Designing a minibinder against a bacterial DUF3237 protein

One tyrosine stands out at this site. It lies on a strand of the target, a bacterial DUF3237 domain-containing protein, and side chains from several parts of the starting 73-residue minibinder gather around it. Every structure and outcome here is a computed estimate, and none has been measured.

Target sequence: MSEGTLEGPRIKARIAMPGGDWYRPGADGFGRPDVRVQFITDDDAVILLHYTGLVQMNDAFTKSAKAGNATRFEDHYMRMAMCFDVGEPKYAWLNQHLFVAEGRLTGKDQIEYHVYRVT

Starting binder: SPPEYRLRIADSAGNVYYVLSDGRVVRARDGSEVDADQFRWRITRRRRPDEPPNSFLNYIFASPADEEARRRR

This is the structural model for those sequences.
């Protein structure tokens, strides 16, 4: 089964193998993900992603997560800082930028990020 | 004053954009809407049955029954 995707105008990729993931829930109601994920593009390039961030575990977030329901991006503060590591020259431009993302729950144990390049 | 927004971003030329609360992207200069696809991509991740206990997805999605079963093993 697909466990995740990376899709953009010039990139289509899927998760290739399990990465590392360490999540720190906070007493302040914010969780702090620290995640490493590998993608393989449809033309066989490996893209490594490392991200950290903040997740506001408010009522809208937690109730929806447990119920298997979606949230909207504005329902909570869910933000990630993202870095890529790519060997394939076609995608090497990813290595030269930092990215930020906003996140939401889509239902059925899935999350979605909209990812923006920092300029 | 700036509109209600959830993100304020800039491109390499220094143009400023707002990602509004409803998801639209507008230019700060004149409020005109732009196609957000030129600025963003999408990543999805779904919890797997073998998700580690410390993982982000497991912490946020695991049910009480999943937690109880895991503790007994």
């Amino acid at each position: 089964m697909s466990e995740g995707t990376l899709e953009g105008p010039r990139i289509k990729a899927r998760i290739a193998m399990p990465g590392g993931d360490w999540y720190r829930p906070g007493a302040d109601g914010f969780g702090r993900p620290d995640v490493r994920v590998q993608f393989i593009t449809d033309d066989d390039a490996v893209i490594l992603l490392h991200y950290t961030g903040l997740v506001q575990m408010n009522d809208a977030f937690t109730k929806s997560a447990k119920a298997g329901n979606a949230t909207r991006f504005e329902d909570h503060y869910m933000r990630m800082a993202m870095c890529f590591d790519v060997g394939e020259p076609k995608y090497a431009w990813l290595n030269q930028h930092l990215f930020v993302a906003e996140g939401r729950l889509t239902g059925k144990d899935q999350i979605e990020y909209h990812v923006y390049r920092v300029t | 004053s700036p509109p209600e927004y959830r993100l304020r971003i800039a491109d390499s030329a220094g143009n400023v954009y707002y990602v509004l609360s409803d998801g639209r992207v507008v230019r700060a200069r004149d409020g005109s809407e732009v196609d957000a696809d030129q600025f963003r991509w999408r990543i999805t991740r779904r919890r797997r049955p073998d998700e580690p206990p410390n993982s982000f997805l497991n912490y946020i999605f695991a049910s009480p029954a999943d937690e109880e079963a895991r503790r007994r093993r």

That tyrosine is the target's Tyr116. Beside it, binder residues 41 to 46 form a strand that pairs with target backbone on both sides, around Thr5 and Tyr113. A binder helix then brings Phe56, Tyr59 and Phe61 against a largely nonpolar surface. Each candidate is made from the best design so far and compared with it.

Candidate 1. With R40A and F61E, the modelled interaction gets weaker. Binder Arg40 had packed on the target's His114 and Tyr116, hydrogen bonding to the latter, while binder Phe61 lay against Ala65, Leu105 and Ile111. Alanine lacks the reach and glutamate brings charge to a greasy patch, so either could be responsible. The new pose is uncertain.

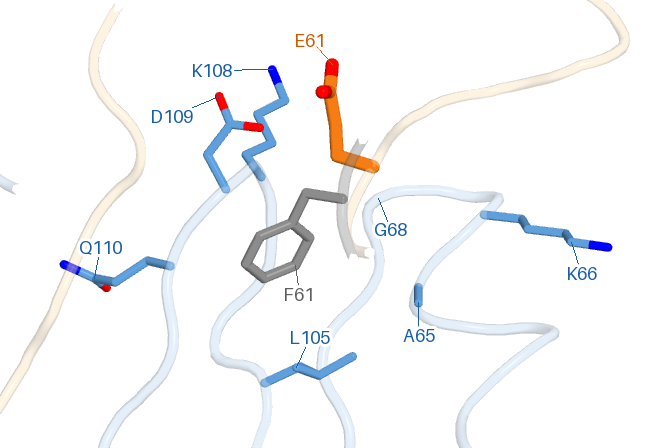
F61E near the target's Ala65, Leu105 and Gln110, with the old side chain gray, the new one orange and target residues blue. Each close-up shows one of several predicted models, with close polar atoms joined by dashes; the text counts only contacts that most of the models share.

Candidate 2. T44V and N54D leave predicted binding about the same. Binder Val44 keeps its backbone pairing with the target's Thr5 but gives up threonine's additional hydrogen bonds, and packs on Gln110 instead of Glu112. Binder Asp54 only grazes the target's Tyr23, whose backbone Asn54 had bonded. Those polar contacts appear dispensable, and neither edit is kept.

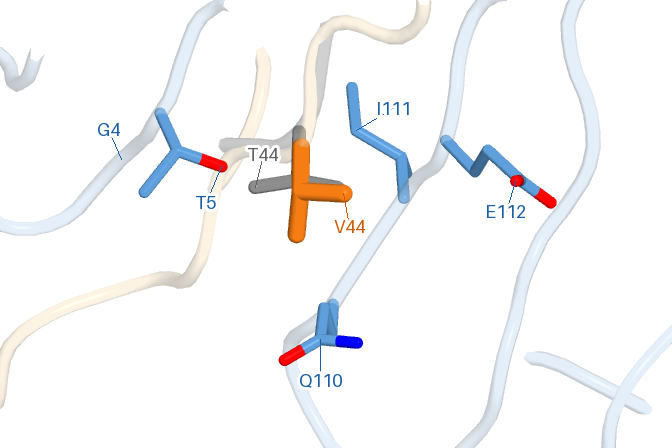
T44V beside the target's Thr5, Gln110 and Glu112.

Candidate 3. After W41K and I60L, the binder is predicted to bind more tightly. Binder Trp41 had touched a broad nonpolar patch including the target's Ile11, Trp93 and Phe99; lysine keeps the Trp93 packing and the backbone bond to Val115. In the binder's helix, Leu60 retains the target's Met57 and Phe61 and adds Ala65. Better helix packing might explain the gain, but neither edit is tested alone. Both carry forward into the new best design so far.

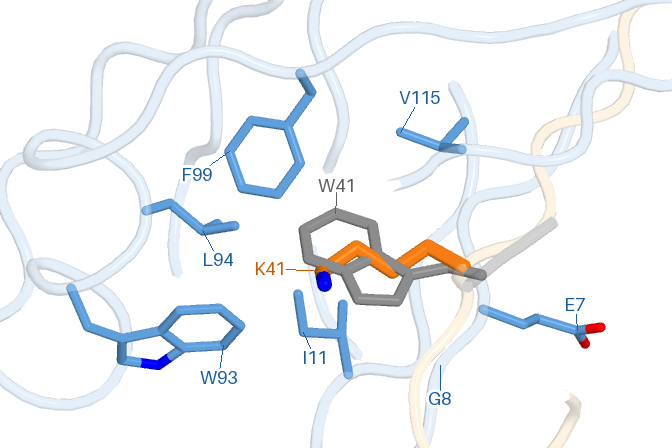
W41K among the target's Ile11, Trp93, Leu94 and Val115.

Candidate 4. N54D and E67L make the modelled interaction much weaker. Binder Asn54 was by now only brushing the target's Tyr23, and binder Glu67 had no lasting contact. No reliable pose emerges, and the old contacts do not explain the loss. N54D was tolerated in candidate 2, which casts suspicion on E67L, though the background differs.

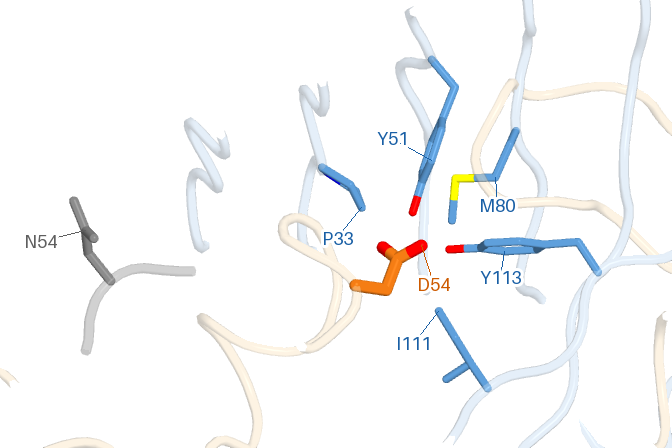
N54D laid onto the earlier pose, with the target's Pro33, Tyr51 and Met80.

Candidate 5. Y59L is predicted to bind far more weakly. Binder Tyr59 packed on the target's Tyr23 and Pro25, and its backbone bonded to Lys66. Leucine holds only Tyr23, and nearby binder Phe56 loses the target's Met80. A flat ring probably spans the tyrosine and proline better than a short, branched chain can.

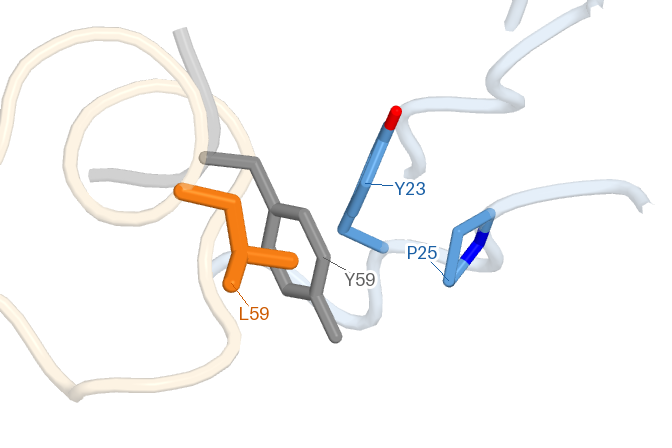
Y59L against the target's Tyr23 and Pro25.

Candidate 6. R45A sharply weakens the modelled interaction. Binder Arg45 hydrogen bonded to the target's Ser2 and Tyr51 and both packed and paired with Ile111. Alanine could still offer the backbone, yet its placement is uncertain, suggesting that the long side chain helps seat the strand.

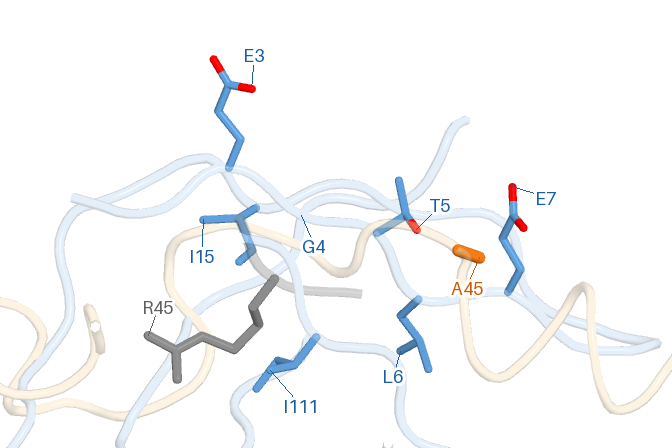
R45A laid onto the earlier pose, with the target's Gly4, Thr5 and Ile111.

Candidate 7. With Y59Q, predicted binding is much weaker, and no dependable pose is found. Glutamine can hydrogen bond but has no ring to lay on the target's Tyr23 and Pro25. Taken with the leucine result, this points to aromatic shape as what binder position 59 needs.

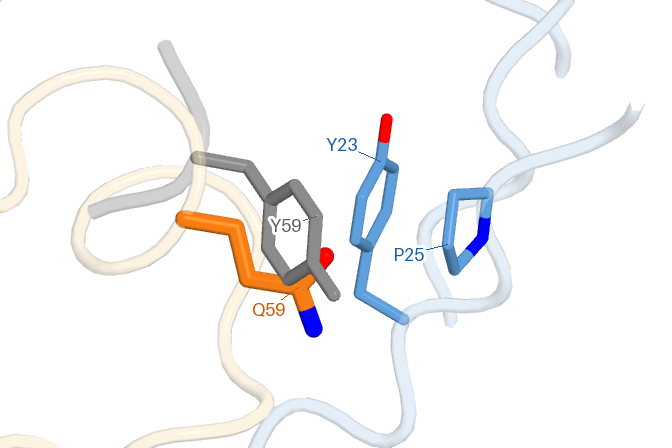
Y59Q beside the target's Tyr23 and Pro25.

Candidate 8. The edit I43K gives a far weaker modelled interaction. Binder Ile43 sat among the target's Leu6, Met82, Tyr113 and Val115, in the middle of the paired strand. The new pose is unresolved, but placing a charge in such nonpolar surroundings is likely to be costly.

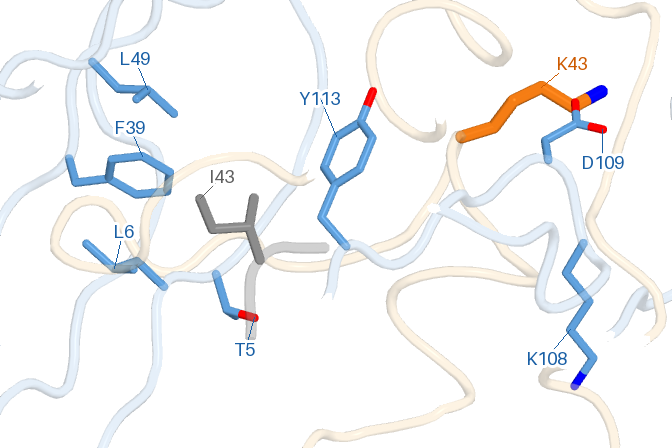
I43K laid onto the earlier pose, with the target's Leu6, Phe39 and Tyr113.

Candidate 9. R45Q is predicted to bind much more weakly, and cannot be placed with confidence. Glutamine is polar, but shorter than arginine and uncharged, so it may not reach the target's Ser2 and Tyr51. As with alanine, the missing length or charge seems to matter.

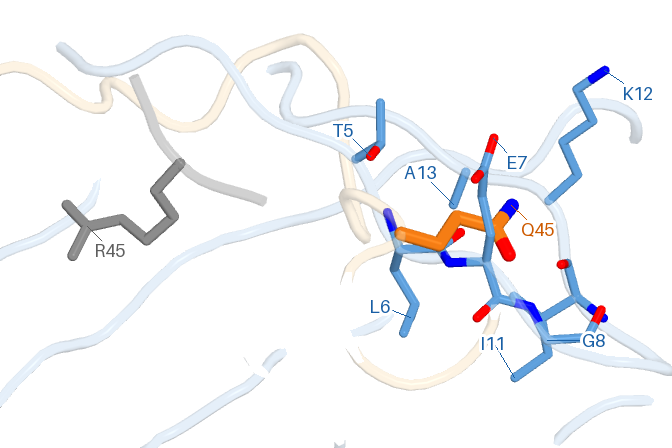
R45Q laid onto the earlier pose, with the target's Thr5, Leu6 and Glu7.

Candidate 10. When K41M and S63D are combined, the modelled interaction gets weaker. Binder Met41 leaves the target's Trp93 for Leu6, Phe39, Leu49 and Tyr51, and its backbone pairs with Tyr113 instead of Val115. The pose shifts, and binder Arg6 loses its salt bridge to the target's Glu74. Binder position 63 has no steady contact before or after.

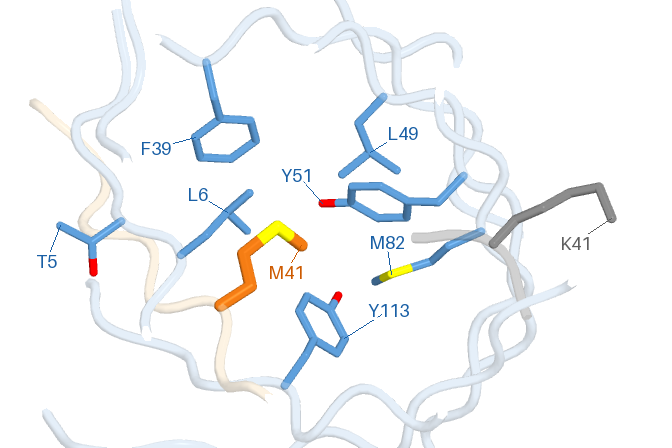
K41M with the old binder laid onto the new pose, near the target's Phe39, Leu49 and Tyr113.

Candidate 11. I43Y and P52T greatly weaken predicted binding, leaving no trustworthy pose. Tyrosine may be too bulky for the space binder Ile43 filled between the target's Leu6 and Val115. Binder Pro52 hardly met the target's Met1, but it may have stiffened its own loop, so the blame cannot be assigned.

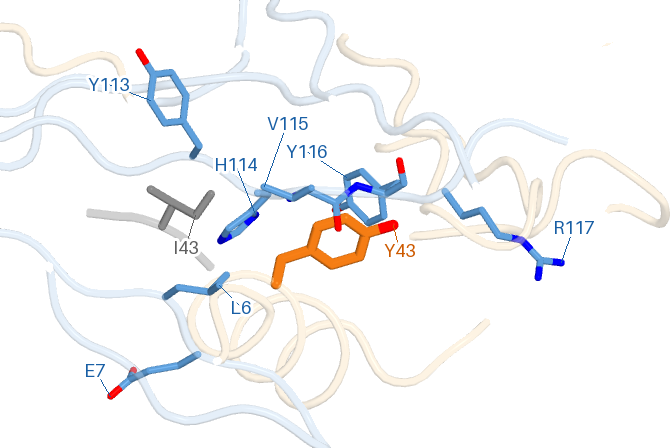
I43Y laid onto the earlier pose, with the target's Leu6, Tyr113 and Val115.

Candidate 12. With A13N and F56L, the binder is predicted to bind far more weakly. Binder Ala13 made no regular contact, whereas binder Phe56 nestled among the target's Tyr23, Pro33, Val55, Met78 and Met80. Leucine plausibly underfills this pocket, though the edits are not separated and the new pose is doubtful.

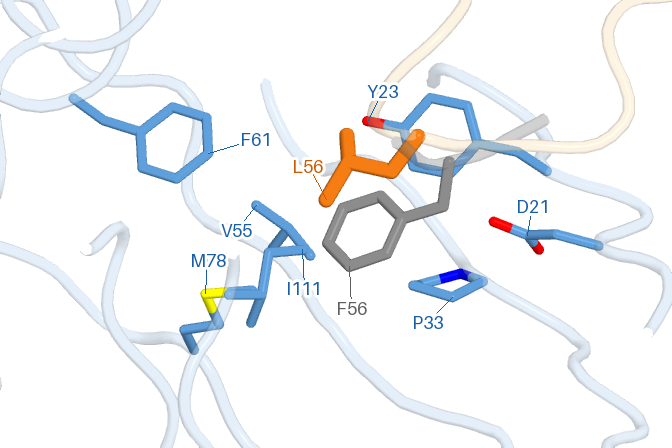
F56L among the target's Tyr23, Pro33, Val55 and Met78.

Candidate 13. K41Y makes no clear difference to the modelled interaction. Binder Tyr41 keeps the target's Trp93 and the backbone bond to Val115, adding Gly8, Pro9 and Ile11, while binder Leu7 loses the target's Glu102. Lysine's charge thus seems inessential, and the extra packing brings no net gain. Lys41 stays.

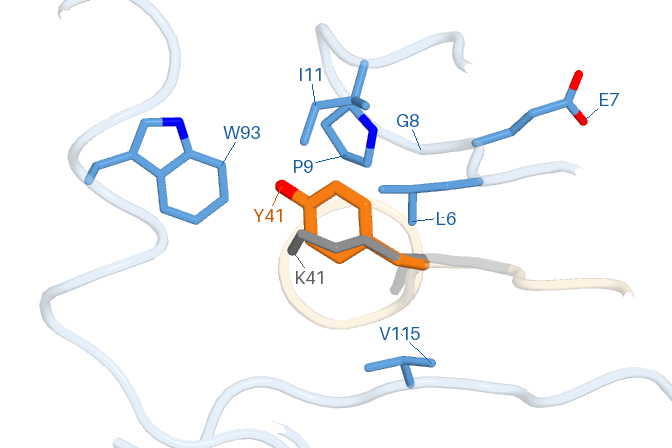
K41Y beside the target's Pro9, Ile11, Trp93 and Val115.

Candidate 14. K41M alone is predicted to bind more weakly. Binder Met41 again settles among the target's Leu6, Phe39 and Leu49 and pairs with Tyr113, so the shift in candidate 10 does not require S63D. Binder Arg40 loses its hydrogen bond to the target's Tyr116. Methionine seems to draw the strand out of register, toward the pocket Ile43 had used, gaining local packing at the expense of the wider fit.

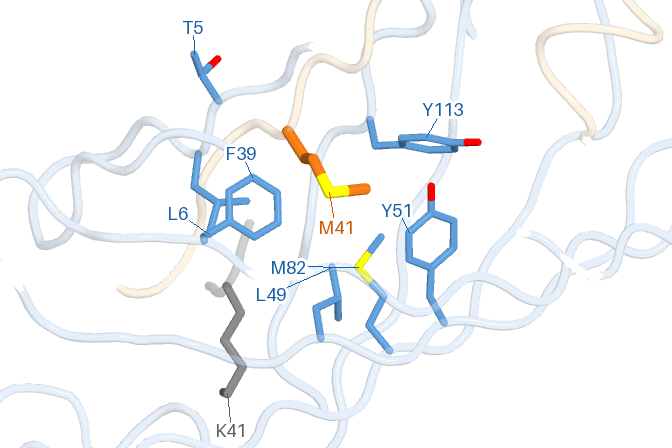
K41M with the old binder laid onto the new pose, near the target's Leu6, Met82 and Tyr113.

Candidate 15. Under V19I and R40Y, the modelled interaction becomes much weaker. Binder Val19 and Arg40 both packed on the target's Tyr116, and Arg40 also hydrogen bonded to it. Bulkier replacements may crowd that ring, but with an uncertain pose and paired edits, this remains a guess.

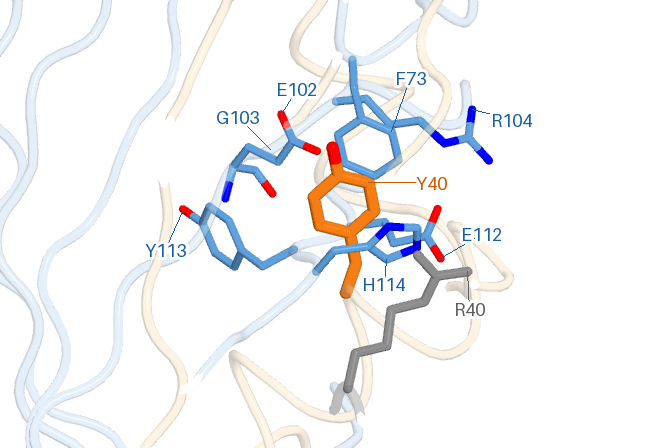
R40Y laid onto the earlier pose, with the target's Glu102, Glu112 and His114.

Candidate 16. R6I and I9V are together predicted to bind far more weakly, with no credible pose. Binder Arg6 packed on the target's Phe73 and formed salt bridges with Glu74 and Glu102, which isoleucine cannot do. The other edit shortens binder Ile9, which rested on the target's Tyr116. The lost charge is the likelier cause.

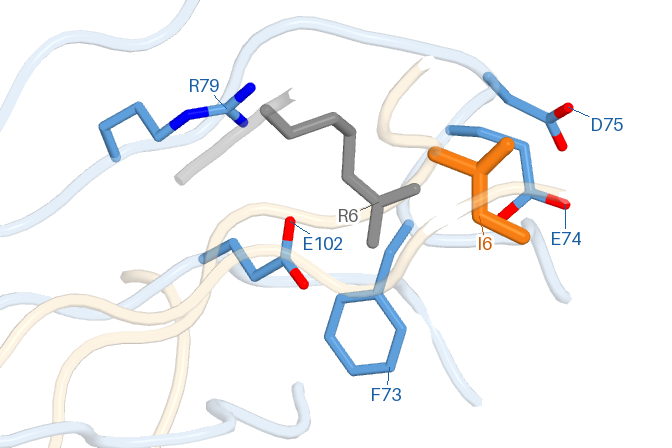
R6I laid onto the earlier pose, with the target's Phe73, Glu74 and Glu102.

Candidate 17. R6M and S55N leave the modelled interaction far weaker and the pose unsettled. Methionine keeps much of binder Arg6's length but offers no charge to the target's glutamates. Binder Ser55 lay against the target's Asp21, so the larger asparagine could also contribute.

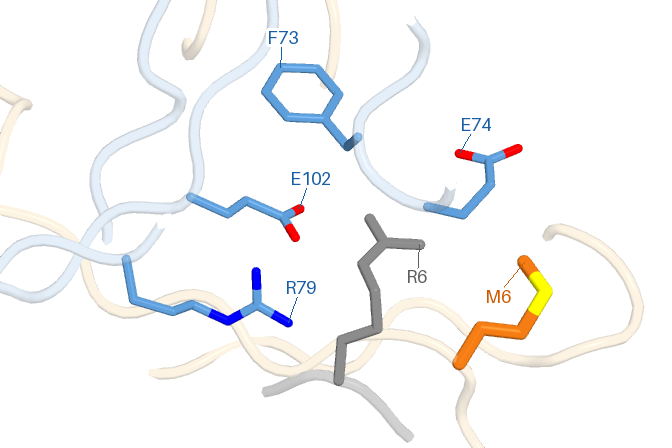
R6M laid onto the earlier pose, with the target's Glu74, Arg79 and Glu102.

Candidate 18. With I9V alone, the binder is predicted to bind much more tightly. Binder Val9 still packs on the target's Tyr116, while binder Leu7 gains Val100 and binder Ala10 pairs its backbone with Arg117. Removing one methyl group apparently lets this strand settle closer, although binder Arg6 gives up the target's Glu74. The edit is kept, and it implicates R6I in candidate 16.

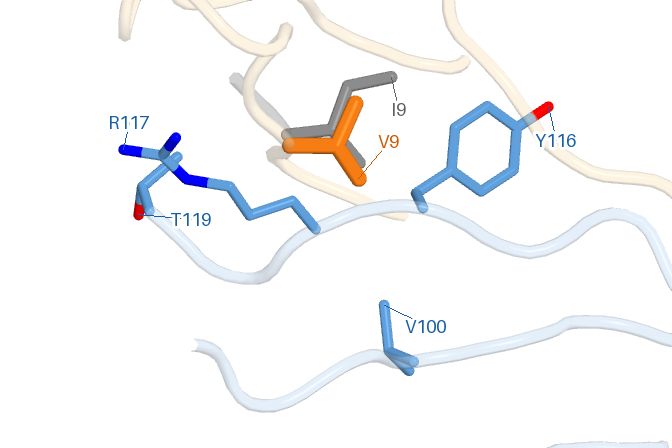
I9V beside the target's Val100, Tyr116 and Arg117.

The best design overall carries I9V, W41K and I60L. It has a confidently modelled interface and is predicted to bind much more tightly than the starting binder.

Final binder: SPPEYRLRVADSAGNVYYVLSDGRVVRARDGSEVDADQFRKRITRRRRPDEPPNSFLNYLFASPADEEARRRR

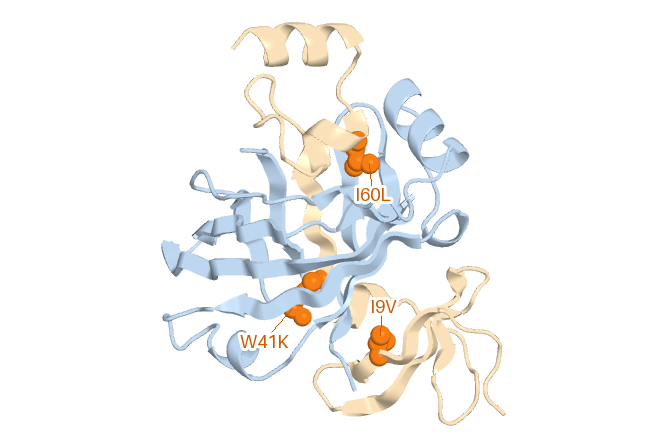
The whole final complex, with the target pale blue, the binder pale orange and side chains that differ from the start as orange spheres.

For this target, the predictions favor a binder strand held in register, with nonpolar Ile43 against the target's Leu6 and Met82 and long Arg45 reaching Tyr51. Binder position 41 accepts lysine or tyrosine beside the target's Trp93. On the binder's helix they favor an aromatic ring at 59 and, less certainly because those edits came in pairs, phenylalanine at 56 and 61 and leucine at 60. Around the target's Tyr116 they favor compact valine at binder position 9 and probably arginine at 40, with binder Arg6 likely needed near the target's Glu102. They argue against a charge at binder position 43, shorter side chains at 45, loss of the ring at 59, and methionine at 41, which adds contacts but shifts the pose.